The target is the flagellar protein FlhE from Pectobacteriaceae.

Target sequence: MIKPCALLLLLATQTAQAVDGSWDGEGANLVISQRGIAKASPVMRAKGNTPPGHVITSVYWRYKLQTTPPRGLQVALCSAGLCVPLEGGSGSTRALQGVDAGNPLYLLYHLPGKGPIKPPVRVLTYQLLVNYSQRQ

Starting minibinder sequence: SEERREKLRQQLIEEAKQFYKELVKRYEEGKVDDEFYEELKEFIFDLKEAAEAGNLSEEELFIKLSELRYSMMWFLKDFQ

A model of the two together, with the target as the first chain:
């Protein structure tokens, strides 16, 4: 026979547990002009305090180039010097899972080779949505 | 923190010196042409000089260190 008290206790513990959240960041007009020299965006950060003891679970990204991506474009998402590769102009990654939820993030662009990029690669807009939850 | 900032500042200086050493090696081996050598040298020295001036925030140091490291990683891959 199922006791109602046992089910109620499970609901109470789960409601006390869930302080999940997100923050977003954005920017515009990043220009990459030289092959072989990486270019970072300005940092993106939460507008308010993130809860202590919370860590990133996933990051959704999107960026839009003025033109089609040149062959070999490399893009990374970085936090405090830890950089993870991104594939394509949008997607989701768990590669920063466990990083403090309050850490600023930035994008890093690189084209292999040497010499000026003609025309330069222009990132018209870039956006992040950073999901976080309490550290296990 | 000021300790972390100073550590990052010293890392940027040290790694800029290392990248320049690797650049010179490949330049002397004929693997890097004059134009690219001068462009990378300017990039590396601009970062090193910014760190030496001592006025970069912790966040600015992380960004510049990432640019240097990523550029060096691909340089070593492309110009073995």
């Amino acid at each position: 026979m199922i006791k109602p008290c046992a089910l109620l206790l499970l609901l109470a513990t789960q409601t006390a547990q869930a302080v999940d959240g997100s923050w977003d960041g954005e920017g515009a007009n990043l220009v990459i002009s030289q092959r072989g020299i990486a270019k970072a965006s300005p940092v993106m950060r939460a507008k308010g305090n993130t809860p202590p003891g919370h860590v990133i679970t996933s990051v959704y990204w999107r960026y839009k180039l003025q033109t089609t991506p040149p062959r070999g474009l490399q893009v990374a998402l970085c936090s405090a010097g830890l950089c993870v590769p991104l594939e394509g102009g949008s997607g989701s990654t768990r590669a920063l899972q466990g990083v403090d939820a309050g850490n600023p993030l930035y994008l890093l662009y690189h084209l292999p080779g040497k010499g000026p990029i003609k025309p330069p690669v222009r990132v018209l807009t870039y956006q992040l949505l950073v999901n976080y939850s309490q550290r296990q | 923190s000021e300790e972390r900032r100073e550590k990052l500042r010293q890392q940027l200086i040290e790694e800029a010196k290392q990248f320049y050493k690797e650049l010179v090696k490949r330049y002397e081996e004929g693997k890097v042409d004059d134009e690219f050598y001068e462009e990378l040298k300017e990039f590396i020295f601009d970062l090193k000089e910014a760190a030496e001036a001592g006025n970069l925030s912790e966040e600015e140091l992380f960004i510049k260190l990432s640019e240097l490291r990523y550029s060096m990683m691909w340089f070593l891959k492309d110009f073995q």

All structures and outcomes described here were computed rather than measured, and may not reflect real binding.

## Variant 1: F36Y

F36Y was predicted to reduce affinity. Phe36, on the binder's second helix, rested against target Lys114, and tyrosine kept that contact, so the contacts did not explain the decline. The starting sequence remained the working design.

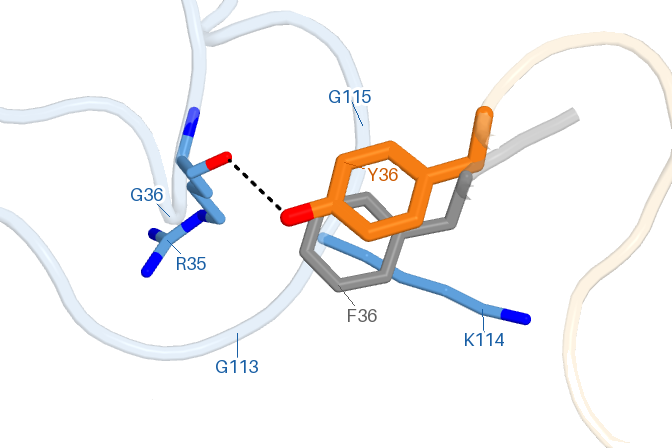
F36Y, with the old side chain in gray, the new one in orange, and target residues including Arg35 and Lys114 in blue. In every panel, a dashed line is a polar contact in that particular model; the text counts only contacts that most of the models share.

## Variant 2: E67A

Should the binder carry E67A, its affinity was expected to fall sharply. Glu67, on the third helix, lay along target Ala38, Lys39 and Ala40 and hydrogen-bonded to the backbone of Ala40. With alanine, the binder could not be placed reliably, probably because a methyl group offers neither the reach nor the hydrogen bond. Glu67 was kept.

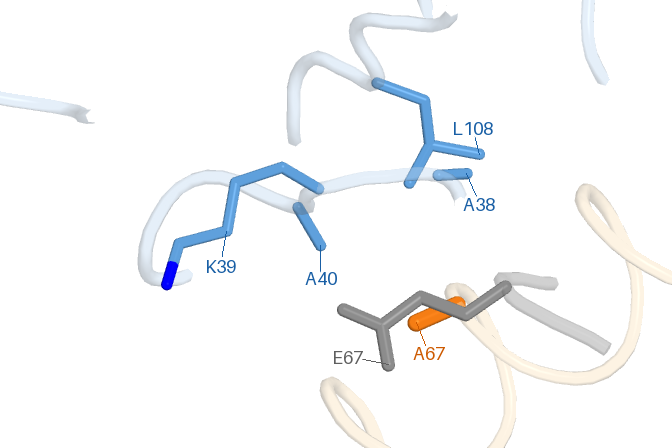
E67A beside target Ala38, Lys39 and Ala40.

## Variant 3: S66L

When S66L was introduced into the working design, predicted binding declined steeply. Ser66, on the third helix, sat against target Tyr106 and formed a hydrogen bond with it, whereas the leucine variant had no dependable bound arrangement. Leucine removes the hydroxyl and adds bulk, and either could have been responsible. The change was dropped.

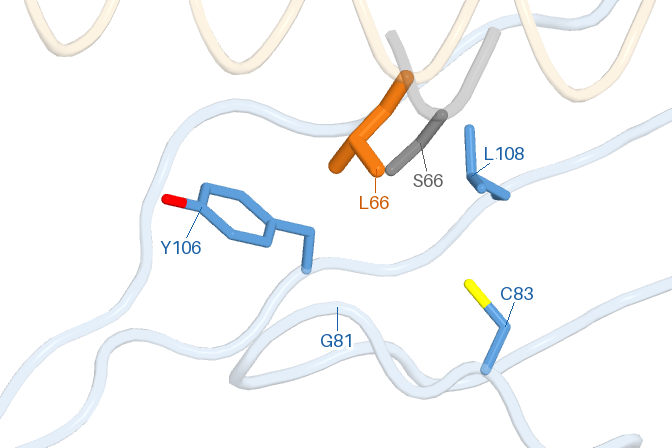
S66L with target Cys83, Tyr106 and Leu108.

## Variant 4: D33Q

D33Q was flagged for lower predicted affinity. Asp33, in a binder loop, formed a salt bridge with target Lys114. Glutamine replaced this with a hydrogen bond, and binder Glu67 also lost contact with target Ala38. A neutral amide was probably a poorer partner for the positively charged lysine, and Asp33 stayed.

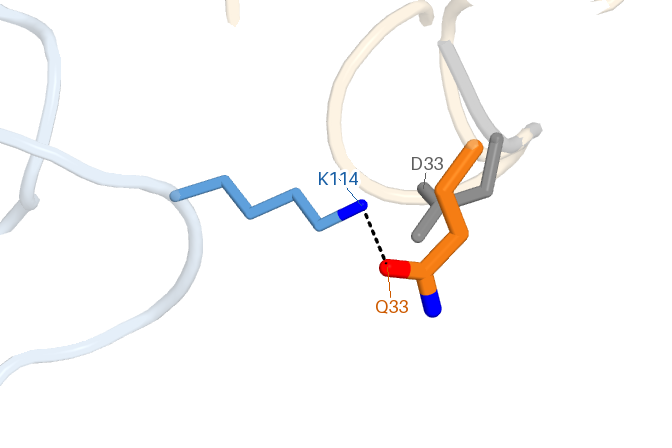
D33Q next to target Lys114.

## Variant 5: I63L

With I63L, the binder's computed affinity fell a long way. Ile63, on the third helix, nestled against target Val43 and Tyr106, but leucine yielded no convincing complex. The two side chains are alike in size and hydrophobicity, which suggests that shape mattered, particularly isoleucine's branch close to the backbone. Ile63 was retained.

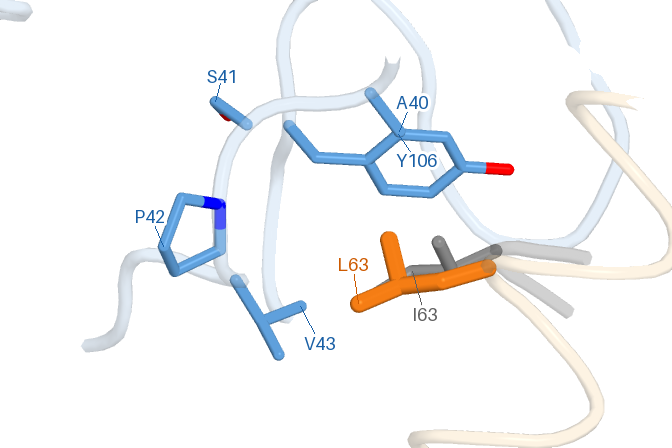
I63L among target Pro42, Val43 and Tyr106.

## Variant 6: S71N

The prediction marked S71N as strongly affinity-reducing. Ser71, on the third helix, hydrogen-bonded to the backbone of target Ala38, and with asparagine the binder's position became uncertain. An amide can also form hydrogen bonds, but its greater length and different geometry may not have suited this backbone contact. The change was set aside.

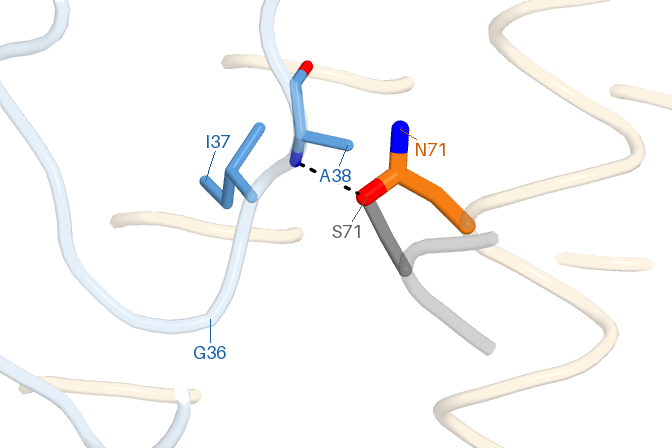
S71N alongside target Gly36, Ile37 and Ala38.

## Variant 7: F43H

A binder carrying F43H was expected to lose much of its affinity. Phe43, on the second helix, leaned on target Ile37, while the histidine variant settled into no reliable binding mode. Histidine's smaller, more polar ring was plausibly a poor match for an aliphatic side chain. Phe43 remained.

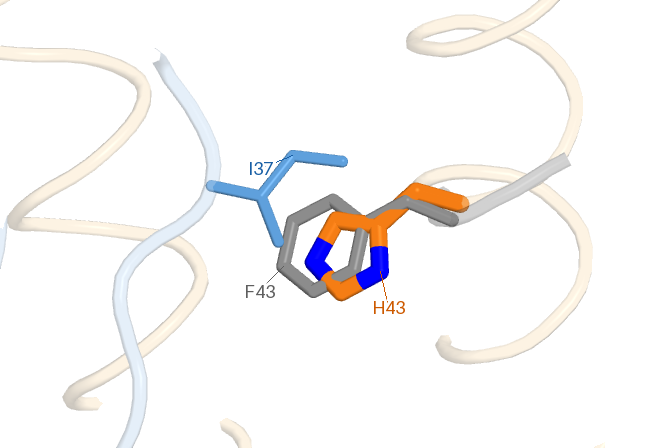
F43H beside target Ile37.

## Variant 8: E39Y

When E39Y was made in the working design, modelled binding declined. Glu39, on the second helix, only grazed target Gln34 and Ile37. Tyrosine packed against both, reached target Lys114 and Gly115, and hydrogen-bonded to Gln34 and the backbone of target Arg35.

Elsewhere, however, the backbone hydrogen bond between binder Phe62 and target Tyr106 disappeared. Accommodating the ring may have shifted the binder at a cost greater than the local gains. The change was not kept.

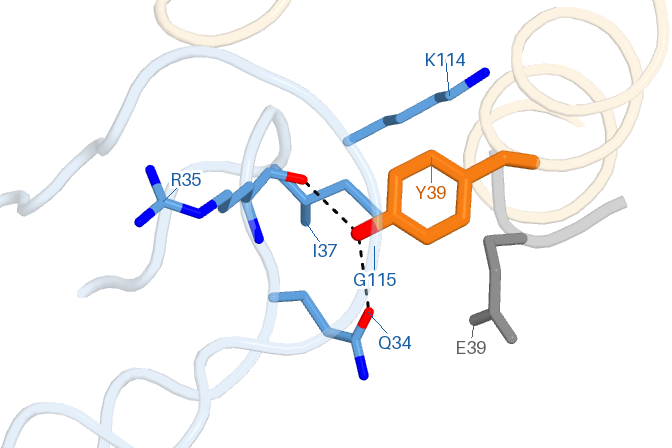
E39Y with target Gln34, Arg35, Ile37, Lys114 and Gly115.

## Variant 9: F36M

For F36M, the affinity prediction pointed down. Methionine touched target Lys114 from the second helix, as phenylalanine had, leaving no obvious explanation in the contacts. Together with F36Y, this hinted at a preference for a flat, wholly nonpolar ring against the lysine. Phe36 stayed in place.

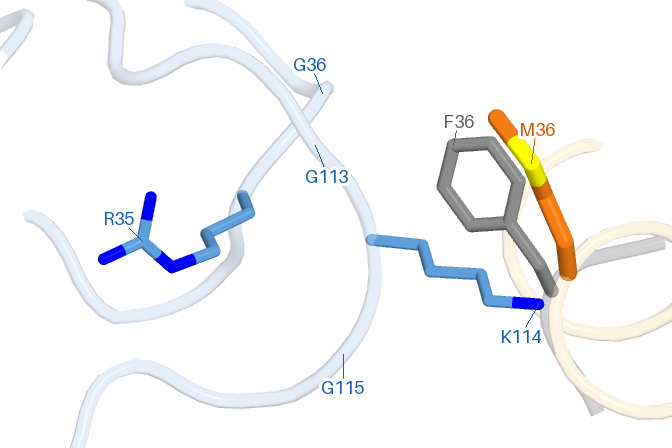
F36M near target Arg35, Gly113 and Lys114.

## Variant 10: S66F

With S66F, predicted affinity dropped sharply. The third helix lost the serine that hydrogen-bonded to target Tyr106, and no trustworthy complex emerged. Although phenylalanine can stack with tyrosine, here it probably shared leucine's drawbacks of too much volume and no hydroxyl. Ser66 was kept.

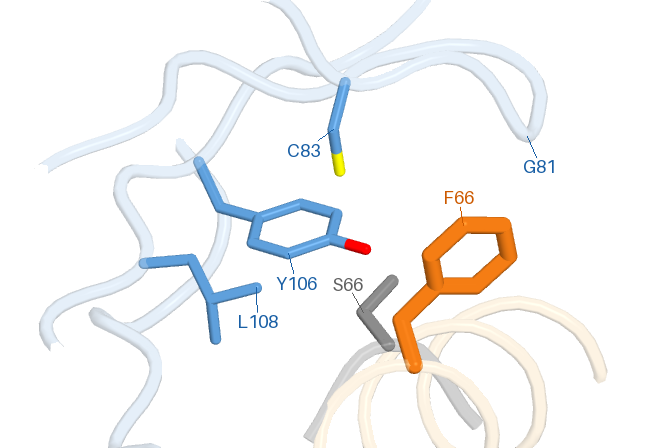
S66F amid target Gly81, Cys83, Tyr106 and Leu108.

## Variant 11: S71A

S71A was predicted to be strongly affinity-reducing. Alanine lacks the hydroxyl that linked this third-helix position to the backbone of target Ala38, and the bound arrangement became unreliable. Since alanine is unlikely to crowd the site, this result and S71N together suggested a need for a short hydrogen-bonding side chain. The serine stayed.

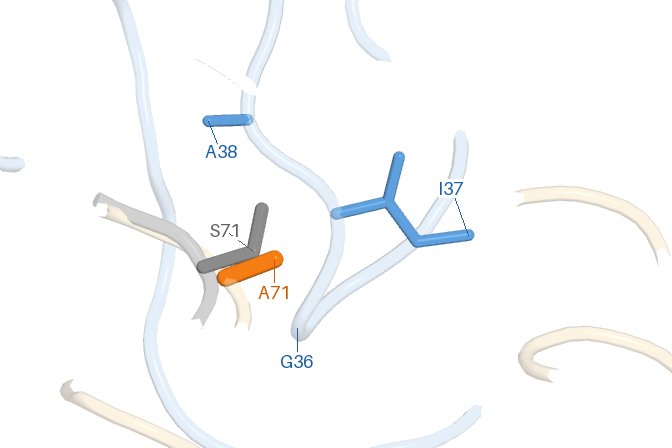
S71A next to target Gly36, Ile37 and Ala38.

## Variant 12: L40Y

Should the binder carry L40Y, a large fall in affinity was expected. Leu40, on the second helix, joined binder Phe43 in covering target Ile37. With tyrosine there was no well-defined placement on the target, perhaps because a long, rigid ring with a polar tip did not fit this hydrophobic contact. The change was discarded.

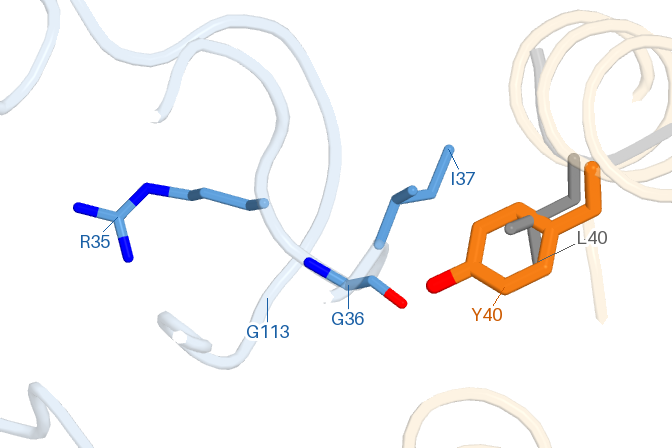
L40Y with target Arg35, Gly36, Ile37 and Gly113.

## Variant 13: F62Y

When F62Y was introduced, predicted binding improved greatly. Phe62, on the third helix, contacted target Ala80 and made a backbone hydrogen bond to target Tyr106. Tyrosine preserved both and extended the packing to target Gly81.

The added hydroxyl may have helped the ring fit this target loop, although it made no new hydrogen bond to the target, and the modest extra contact only partly explained so large a gain. F62Y entered the working design.

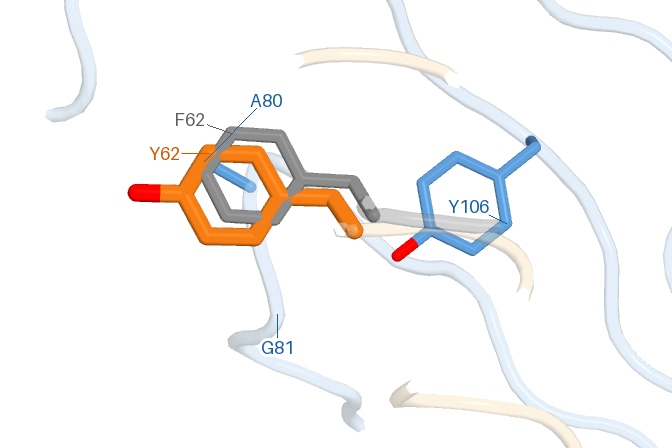
F62Y beside target Ala80, Gly81 and Tyr106.

## Variant 14: Y62E

Y62E was flagged for a fall in computed affinity against the new working design. Glutamate still touched target Ala80, but lost both the contact with target Gly81 and the backbone hydrogen bond to target Tyr106. A flexible, charged side chain probably seated this part of the third helix less well than a broad ring. Tyr62 was retained.

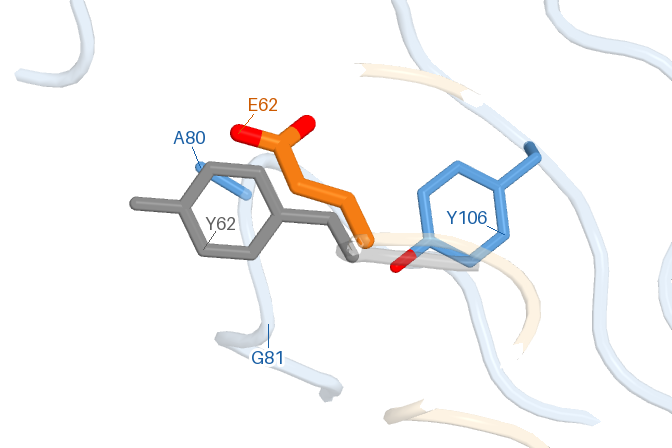
Y62E with target Ala80, Gly81 and Tyr106.

## Variant 15: D33Q

With D33Q, now made alongside Tyr62, predicted affinity fell again. In the binder loop, Asp33 both packed against target Lys114 and formed a salt bridge with it, whereas glutamine hardly reached it. A new hydrogen bond between binder Glu39 and target Gln34 did not compensate. The same outcome on both backgrounds supported a role for the negative charge, and Asp33 remained.

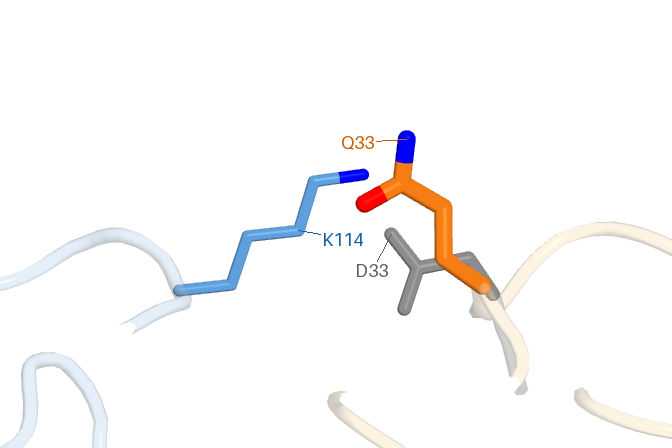
D33Q alongside target Lys114.

## Variant 16: S66M

The prediction classed S66M as strongly affinity-reducing. Without the serine that bonded the third helix to target Tyr106, the binder again lacked a reliable position. Even a flexible, unbranched side chain fared like leucine and phenylalanine, though none of these changes separated added size from loss of the hydroxyl. It was not adopted.

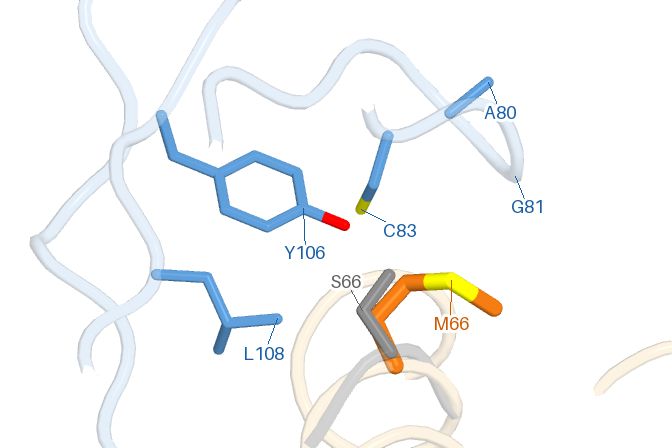
S66M among target Ala80, Cys83, Tyr106 and Leu108.

## Variant 17: F43Q

A binder carrying F43Q was expected to have far lower affinity. Glutamine still met target Ile37 from the second helix, and binder Glu59 gained a contact with target Val43, so no missing contact accounted for the loss. As with histidine, the likely cause was a more polar side chain against a hydrophobic partner. Phe43 was kept.

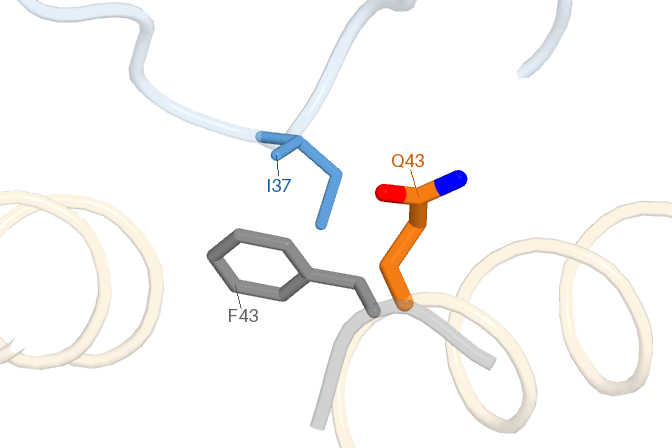
F43Q next to target Ile37.

## Variant 18: W74M

When W74M was introduced into the working design, modelled binding improved. Binder Trp74, on the third helix, had rested on target Gln74 and His110. Methionine gave up the first of these, kept the second, and added target Gly36, Ile37, Leu111 and Pro112. Binder Ile63 also gained contact with target Pro42, and binder Asp78 formed a hydrogen bond to the backbone of target Gly113.

The slender, flexible side chain may have fitted between these target loops better than a rigid indole, letting the helix settle more closely. W74M was carried forward with F62Y.

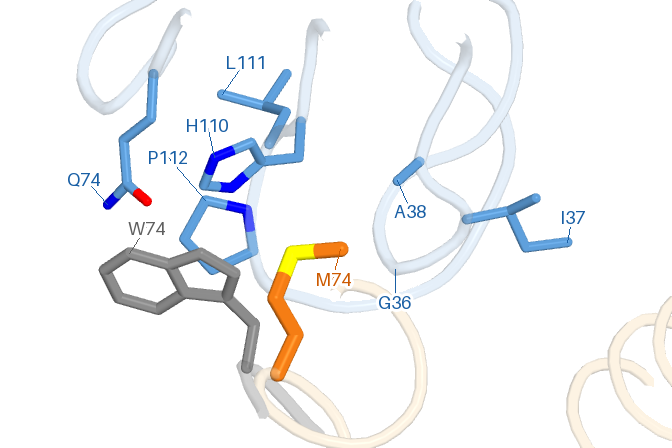
W74M with target Gly36, Ile37, Gln74, His110, Leu111 and Pro112.

## Variant 19: Y70F

For Y70F, the affinity prediction pointed sharply down. Tyr70, on the third helix, lay against target Cys83, Leu108 and His110. Phenylalanine kept the latter two but exchanged Cys83 for target Ala38 and Gln74. Binder Ile63 also lost target Pro42, and binder Met74 lost target Gly36 and Ile37.

Tyr70 had shown no hydrogen bond to the target, so its hydroxyl may have acted indirectly, by positioning the ring and the surrounding helix. The change was dropped.

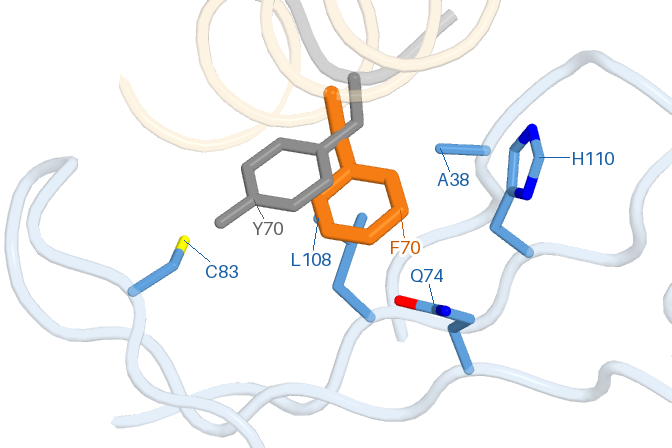
Y70F amid target Ala38, Gln74, Cys83, Leu108 and His110.

## The resulting design

The best design overall carried F62Y/W74M. It was predicted to bind far better than the starting sequence, and its interface was modelled with confidence.

Final sequence: SEERREKLRQQLIEEAKQFYKELVKRYEEGKVDDEFYEELKEFIFDLKEAAEAGNLSEEELYIKLSELRYSMMMFLKDFQ

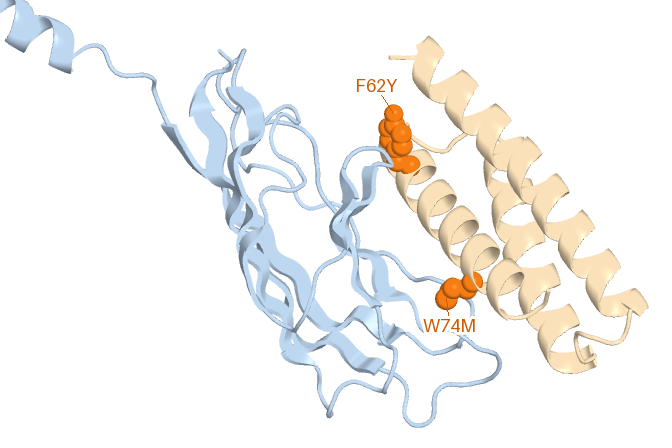
The whole final complex, with the target in pale blue, the binder in pale orange, and the F62Y/W74M side chains as orange spheres.

## What the predictions favored

The binder's third helix carried most of the interface. The predictions favored tyrosine at position 62 against target Ala80, the branched shape of Ile63 against target Pro42, Val43 and Tyr106, and the small, hydroxyl-bearing Ser66 at target Tyr106. Binder Glu67 and Ser71 supplied hydrogen bonds to the target backbone at Ala40 and Ala38, respectively. Binder Tyr70 was preferred with its hydroxyl intact, and flexible, nonpolar Met74 suited the surface spanning target Ile37 and His110 to Pro112.

On the second helix and the preceding loop, the predictions favored hydrophobic Leu40 and Phe43 around target Ile37, with a nonpolar ring at binder position 36 and a negative charge at 33 for target Lys114.

They disfavored bulky nonpolar residues at binder position 66, polar replacements at 43, tyrosine at 36, 39 or 40, glutamate at 62, alanine at 67, and either alanine or asparagine at 71. Even I63L and Y70F, conservative as they looked, carried large predicted costs. Extra contacts were favored when the existing hydrogen bonds around target Tyr106 survived with them, and were not enough on their own.